# Minibinder variants against a Bdelloidea NHL repeat-containing protein

Target, an NHL repeat-containing protein from Bdelloidea (possibly a single domain of it): MDQNGSLYVVDNEKHEVRQYRRGEFQGTVVVGGNGRGNRLDQLDGPTYVFIDRDQSVYVSDYLIPRVIKWIEGATQGIVVAGGQGGGNGLTQLSYPYGVVVDQVGTVYVVDSGNDRIMRWPKGATQGNVIVGGNGRGGESNQLDWPHGLSFDRHGNLYVVDQYNHRVQKFNIVSNA

Starting minibinder: MARTQYVVHGEIRIEDLPEGGEAEILEPFPDDPSLSITLVSLPDPDDPDKRVTGQVLTDEDGVFVPNSSYESSN

All structures and changes in binding described here were predicted by computation, and none was checked by measurement.

## The first strand and its surroundings

Trial 1 introduced p.Tyr6Met into the binder, and the modelled interaction got stronger. In the binder's first strand, Tyr6 had rested against target Leu7 and Val9. Methionine kept only the Val9 contact, but binder Leu42 now reached target Leu7, and binder Asp16 settled against target Arg22. A flexible nonpolar chain may fit this hydrophobic patch more easily than a broad ring, leaving room for its neighbours. This variant became the reference, the design on which the next mutation was made and against which it was judged.

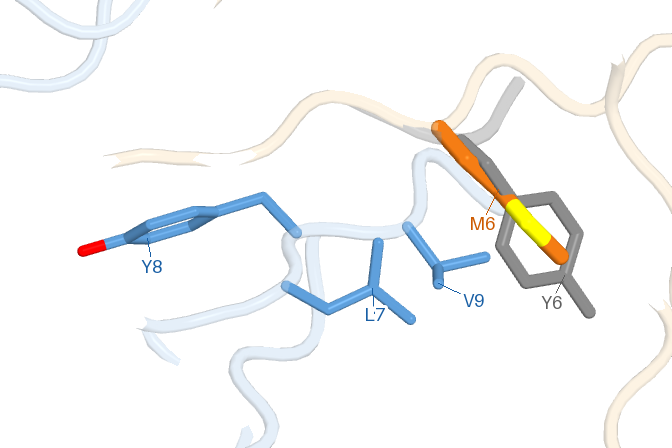
The p.Tyr6Met site, with the old side chain in gray, the new one in orange, and target Leu7, Tyr8 and Val9 in blue. Each close-up shows one of several predicted models, with close polar atoms joined by dashes; some don't hold up in repeat predictions, and the text doesn't count them.

With p.Ile12Leu in trial 2, predicted affinity was higher. Binder Ile12, in the loop after the first strand, had lain against target Gly5, Ser6 and Leu7. Leucine kept Gly5 and Leu7 and exchanged Ser6 for target Arg22. The two side chains are isomers, so the gain probably came from shape, with leucine branching farther from the backbone. The mutation was carried forward.

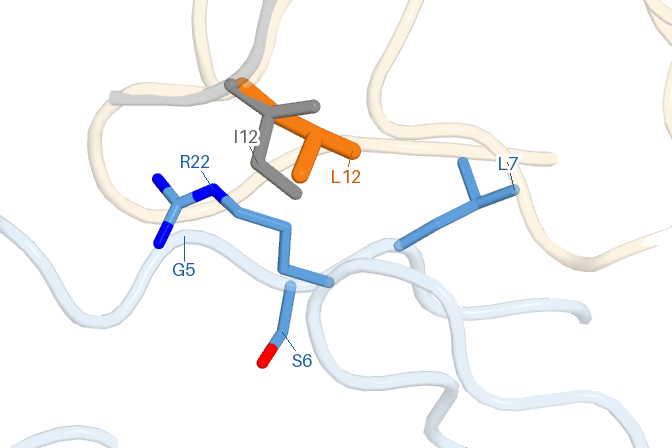
The p.Ile12Leu site beside target Gly5, Ser6, Leu7 and Arg22.

Trial 3, p.Glu19Tyr, left predicted affinity about the same. This binder loop position leaned on target Phe25 with either side chain. Placing one aromatic ring by another can help, but here it apparently offered nothing beyond the contact glutamate already made. The reference kept Glu19.

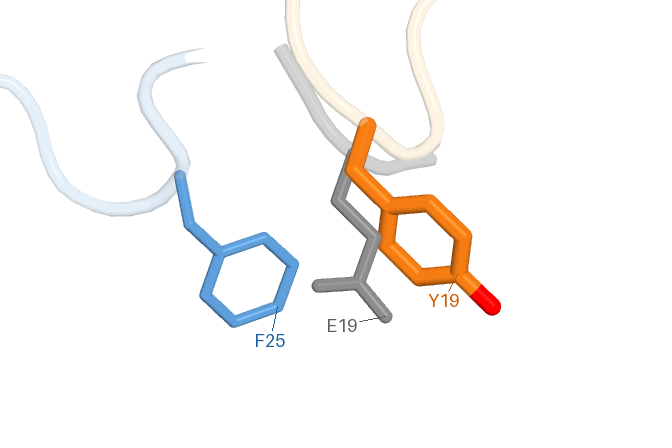
The p.Glu19Tyr site next to target Phe25.

In trial 4, the p.Val8Tyr variant was predicted to bind far worse. Binder Val8, in the first strand, had only grazed target Ser6 and Leu7, and tyrosine only grazed Leu7. Binder Leu12 also shifted, losing target Arg22 and gaining Ser6. These small changes hardly explain so large a loss, although a bulky ring might disturb the way the strand lies against the target. Val8 stayed.

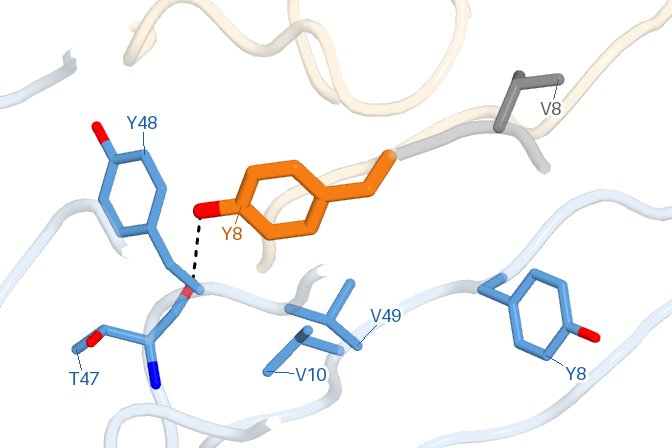
The p.Val8Tyr mutation, with the old binder laid onto the new pose and target Tyr8, Val10, Thr47, Tyr48 and Val49 drawn.

Trial 5 made p.Pro43Ala, with no appreciable change in the modelled interaction. Pro43, in the binder's third strand, had sat against target Phe25, whereas alanine only brushed target Tyr20. Neither the proline ring nor its contact seemed essential, and the reference was unchanged.

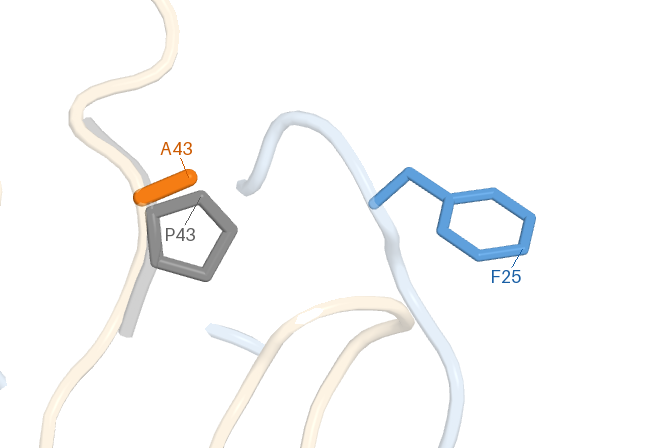
The p.Pro43Ala site with target Phe25.

Trial 6 combined p.Val8His and p.Gly10Asn, and predicted affinity was much lower. Histidine made firmer contact with target Leu7 than valine had. In the adjoining binder loop, Gly10 had skimmed target Asp2 and Gly5, and asparagine was similarly loose against target Asn4, Gly5 and Gln55. Binder Leu12 lost target Leu7, while binder Ala2 gained target Glu13. Taken with trial 4, this suggested that rings suit binder position 8 poorly, but the asparagine may have shared the blame. Neither mutation was kept.

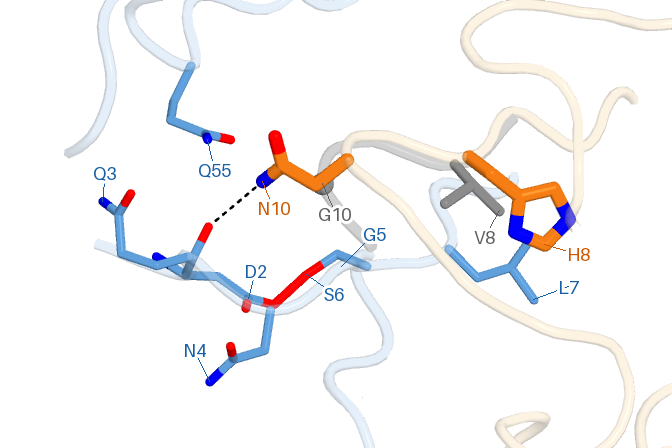
The p.Val8His and p.Gly10Asn sites with target residues Asp2 through Leu7 and Gln55.

## The loops and chain ends

Trial 7 paired p.Glu19Ala with p.Glu71His, and the variant was predicted to bind about as well as the reference. Alanine retained only a faint contact with target Phe25. Near the binder's C-terminus, Glu71 had hydrogen-bonded to target Tyr48 and His147 and rested against the latter. Histidine kept the Tyr48 bond and lay against that ring, giving up His147. Both positions appeared tolerant, though opposing effects could have cancelled. The pair was not carried forward.

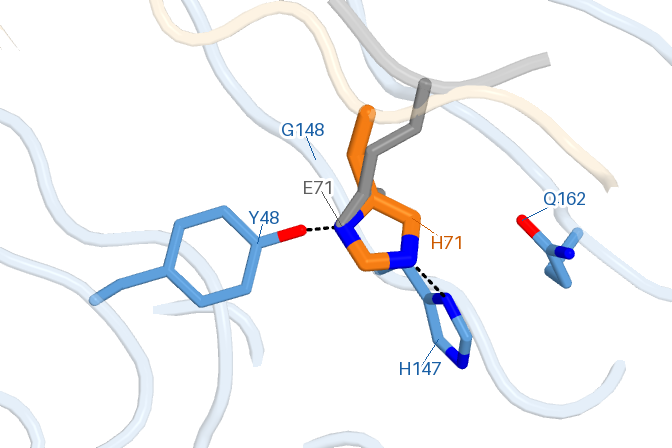
The p.Glu71His site among target Tyr48, His147, Gly148 and Gln162.

After p.Gly10Tyr in trial 8, the modelled interaction got weaker. Where binder Gly10 had only skimmed the surface, tyrosine pressed against target Asn4 and Gln55 and hydrogen-bonded to the backbone of target Arg53. The added contacts do not explain the loss. Glycine can adopt backbone angles that strain other residues, and the loop may need that freedom as it leaves the strand. Gly10 was retained.

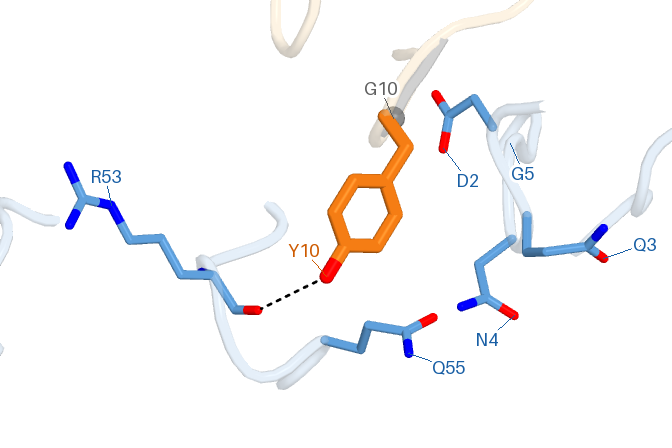
The p.Gly10Tyr site with target Asp2 through Gly5, Arg53 and Gln55.

Trial 9 tested p.Glu71Phe, and predicted affinity stayed level. Phenylalanine could not make the glutamate's hydrogen bonds to target Tyr48 and His147, but it lay against both rings. Elsewhere, binder Glu11 gained a backbone hydrogen bond with target Gly5. Aromatic contact may have roughly compensated for the lost polar bonds. The reference kept Glu71.

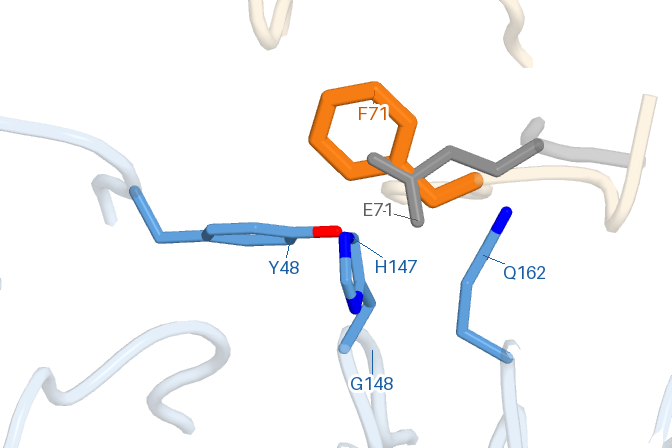
The p.Glu71Phe site among target Tyr48, His147, Gly148 and Gln162.

In trial 10, p.Ala2Arg gave a design that was predicted to bind better. Ala2, in the binder's N-terminal loop, had made no lasting contact. Arginine formed salt bridges with target Asp11 and Glu13 and lay along Glu13, which presumably outweighed its closeness to the positive charge of target Lys14. Binder Thr4 also met target Val9, and binder Glu11 gained a backbone hydrogen bond with target Gly5. Binder Val7 and Pro45 lost their contacts with target Ile51 and Gln26, respectively. A long, positive side chain reaching the acidic pair was the likeliest source of the gain, and Arg2 entered the reference.

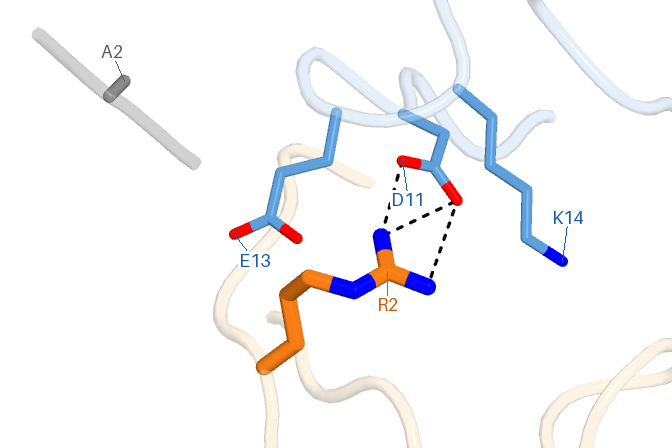
The p.Ala2Arg mutation, with the old binder laid onto the new pose and target Asp11, Glu13 and Lys14 drawn.

Trial 11, p.Asn74Thr, made no real difference to predicted affinity. The binder's terminal residue only brushed target His165 in either form, so exchanging one small polar side chain for another had little to act on. Asn74 stayed.

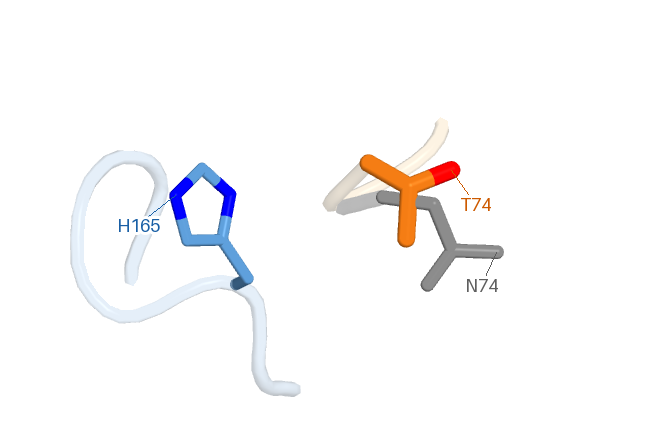
The p.Asn74Thr site near target His165.

With p.Leu12Tyr in trial 12, the modelled interaction was about as strong as before. Tyrosine kept the leucine's contacts with target Gly5, Leu7 and Arg22 and added Ser6. However, binder Met6 and Leu42 both lost target Leu7, and binder Asp16 lost its salt bridge to target Arg22. The larger ring seemed to gain contact at its neighbours' expense, and the reference kept Leu12.

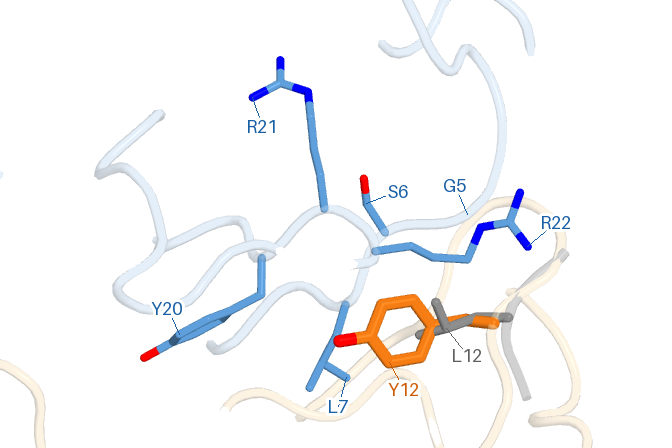
The p.Leu12Tyr site with target Gly5 through Leu7 and Tyr20 through Arg22.

## The strands and adjoining loops

Trial 13 made p.Met6Val and p.Leu12Ile together, and predicted affinity was essentially unchanged. Binder Met6, which in this reference touched target Leu7 and Val9, gave way to a valine that reached only Leu7. Isoleucine contacted target Gly5 and Ser6 but no longer Leu7 or Arg22. The binder's first three residues gained hydrogen bonds involving the backbone at target Asn12 and Glu13. Meanwhile, binder Arg2 lost its salt bridge to target Glu13, and binder Glu11 lost its bonds to target Gly5 and Arg22. Reversing trial 2 might have been expected to hurt, so either the valine compensated or the preference for leucine depended on its surroundings. Neither mutation was adopted.

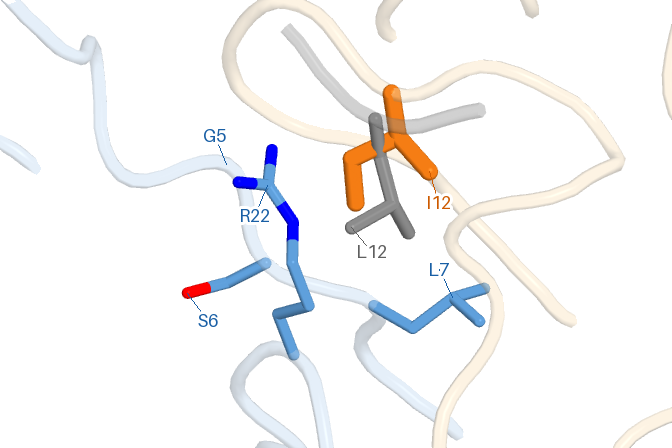
The p.Leu12Ile site beside target Gly5, Ser6, Leu7 and Arg22.

Trial 14 combined p.Pro45Ala and p.Val56Ile, and the modelled interaction became stronger. Binder loop position 45 rested against target Arg18 both before and after. In the binder's fourth strand, Val56 had made no stable contact, while the longer isoleucine just reached target Leu7. Binder Val7 gained contacts with target Tyr8 and Ile51, although binder Met6 lost target Leu7. Binder Asp46 drew away from target Glu16 and no longer lay against target Lys14, while binder Asp44 came near the like charge of target Asp11. A more flexible loop or a better-filled hydrophobic patch could have helped seat the first strand, but neither mutation was tested alone. Both were carried forward.

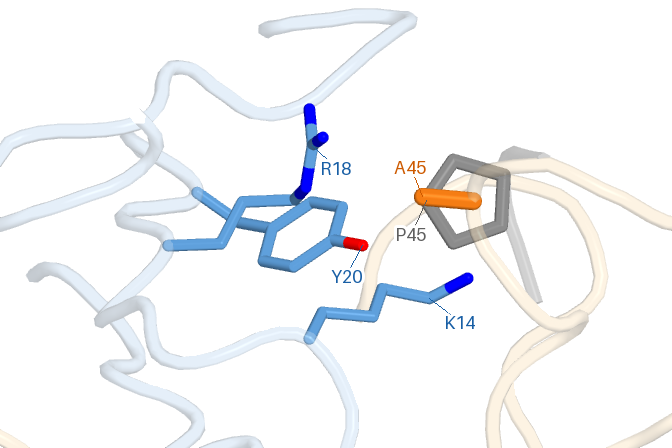
The p.Pro45Ala site with target Lys14, Arg18 and Tyr20.

In trial 15, the p.Glu19Trp variant was predicted to bind much like the reference. Tryptophan leaned on target Phe25 as glutamate had, and binder Val7 lost its side-chain contact with target Tyr8. As with tyrosine earlier, extra aromatic surface here brought no evident benefit, so Glu19 remained.

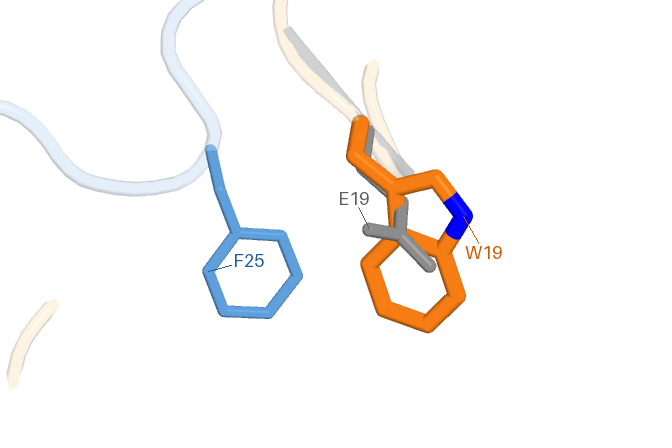
The p.Glu19Trp site next to target Phe25.

Trial 16 paired p.Ile56Tyr with p.Ser69Tyr, and the modelled interaction got much weaker. Binder Tyr56 lost the isoleucine's light touch on target Leu7 and found no steady replacement. In the binder's C-terminal loop, Tyr69 lay against target Tyr48, which serine had only grazed. Binder Met6 and Pro18 gained target Leu7, and binder Asp46 settled back against target Lys14. However, binder Thr4, Gln5 and Val7 lost their close fit against target Val9, Val10 and Tyr8, respectively. The added bulk may have unseated the first strand, though the trial could not show which tyrosine was responsible. Both were dropped.

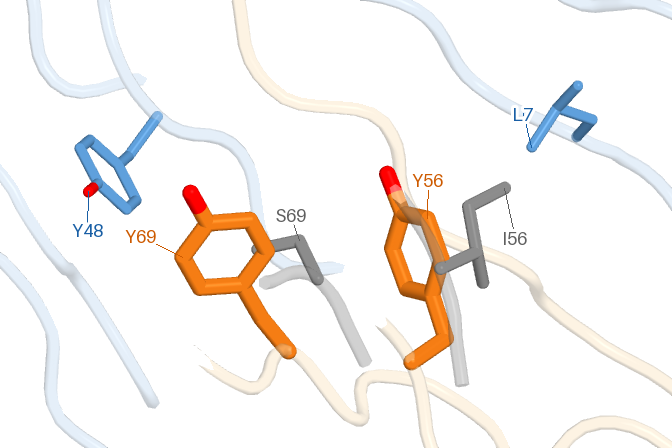
The p.Ile56Tyr and p.Ser69Tyr sites with target Leu7 and Tyr48.

Trial 17 introduced p.Glu11Arg, and predicted affinity held steady. Both residues at this binder loop position hydrogen-bonded to target Arg22 through the backbone, which probably explains why even a charge reversal was tolerated. The reference kept Glu11.

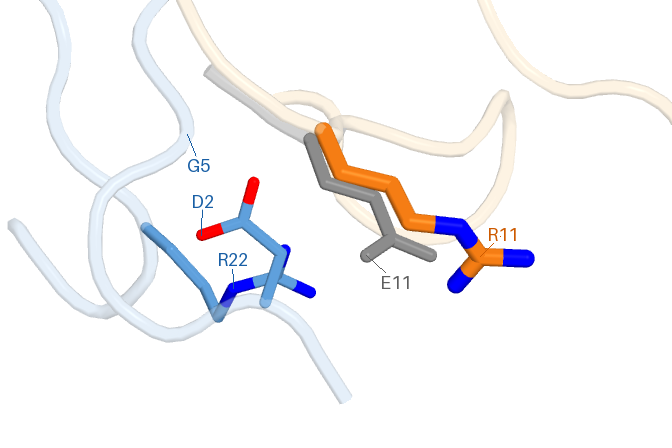
The p.Glu11Arg site with target Asp2, Gly5 and Arg22.

## The interface as a whole

The best design overall came from trial 14 and carried p.Ala2Arg, p.Tyr6Met, p.Ile12Leu, p.Pro45Ala and p.Val56Ile. It was predicted to bind far better than the starting minibinder, and its interface was modelled with confidence.

Final sequence: MRRTQMVVHGELRIEDLPEGGEAEILEPFPDDPSLSITLVSLPDADDPDKRVTGQILTDEDGVFVPNSSYESSN

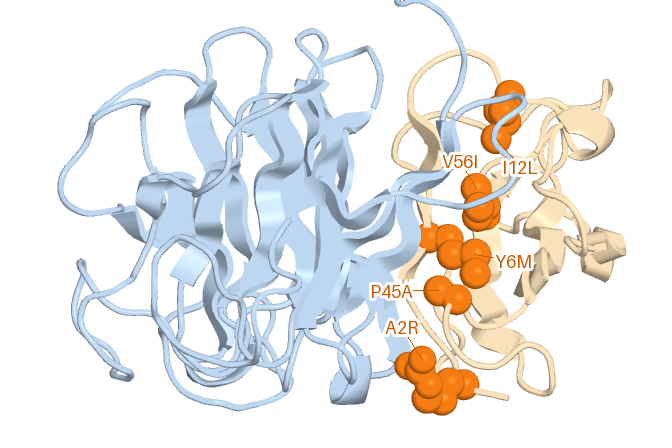
The whole final complex, with the target in pale blue, the binder in pale orange, and side chains that differ from the start as orange spheres.

The predictions favored a binder strand paired with the target's backbone, with binder Gln5, Val7 and His9 hydrogen-bonded to target Val10, Tyr8 and Ser6. Around it they favored moderately sized nonpolar side chains: binder Met6 against target Val9, and binder Val8, Leu12 and Leu42 around target Leu7. Binder Ala45 and Ile56 were favored as a pair.

Among the charged contacts, the predictions supported arginine at binder position 2, facing target Asp11 and Glu13. The final model also had salt bridges from binder Asp16 to target Arg22 and from binder Asp44 and Asp46 to target Lys14, though those aspartates were never varied. Binder positions 11, 19, 43, 71 and 74 accepted the substitutions tried without predicted gain.

The predictions argued for keeping valine at binder position 8 and glycine at position 10, and for avoiding bulky rings at either, as well as tyrosines at positions 56 and 69 together. Even where a larger ring added contact with this target, it never raised predicted affinity.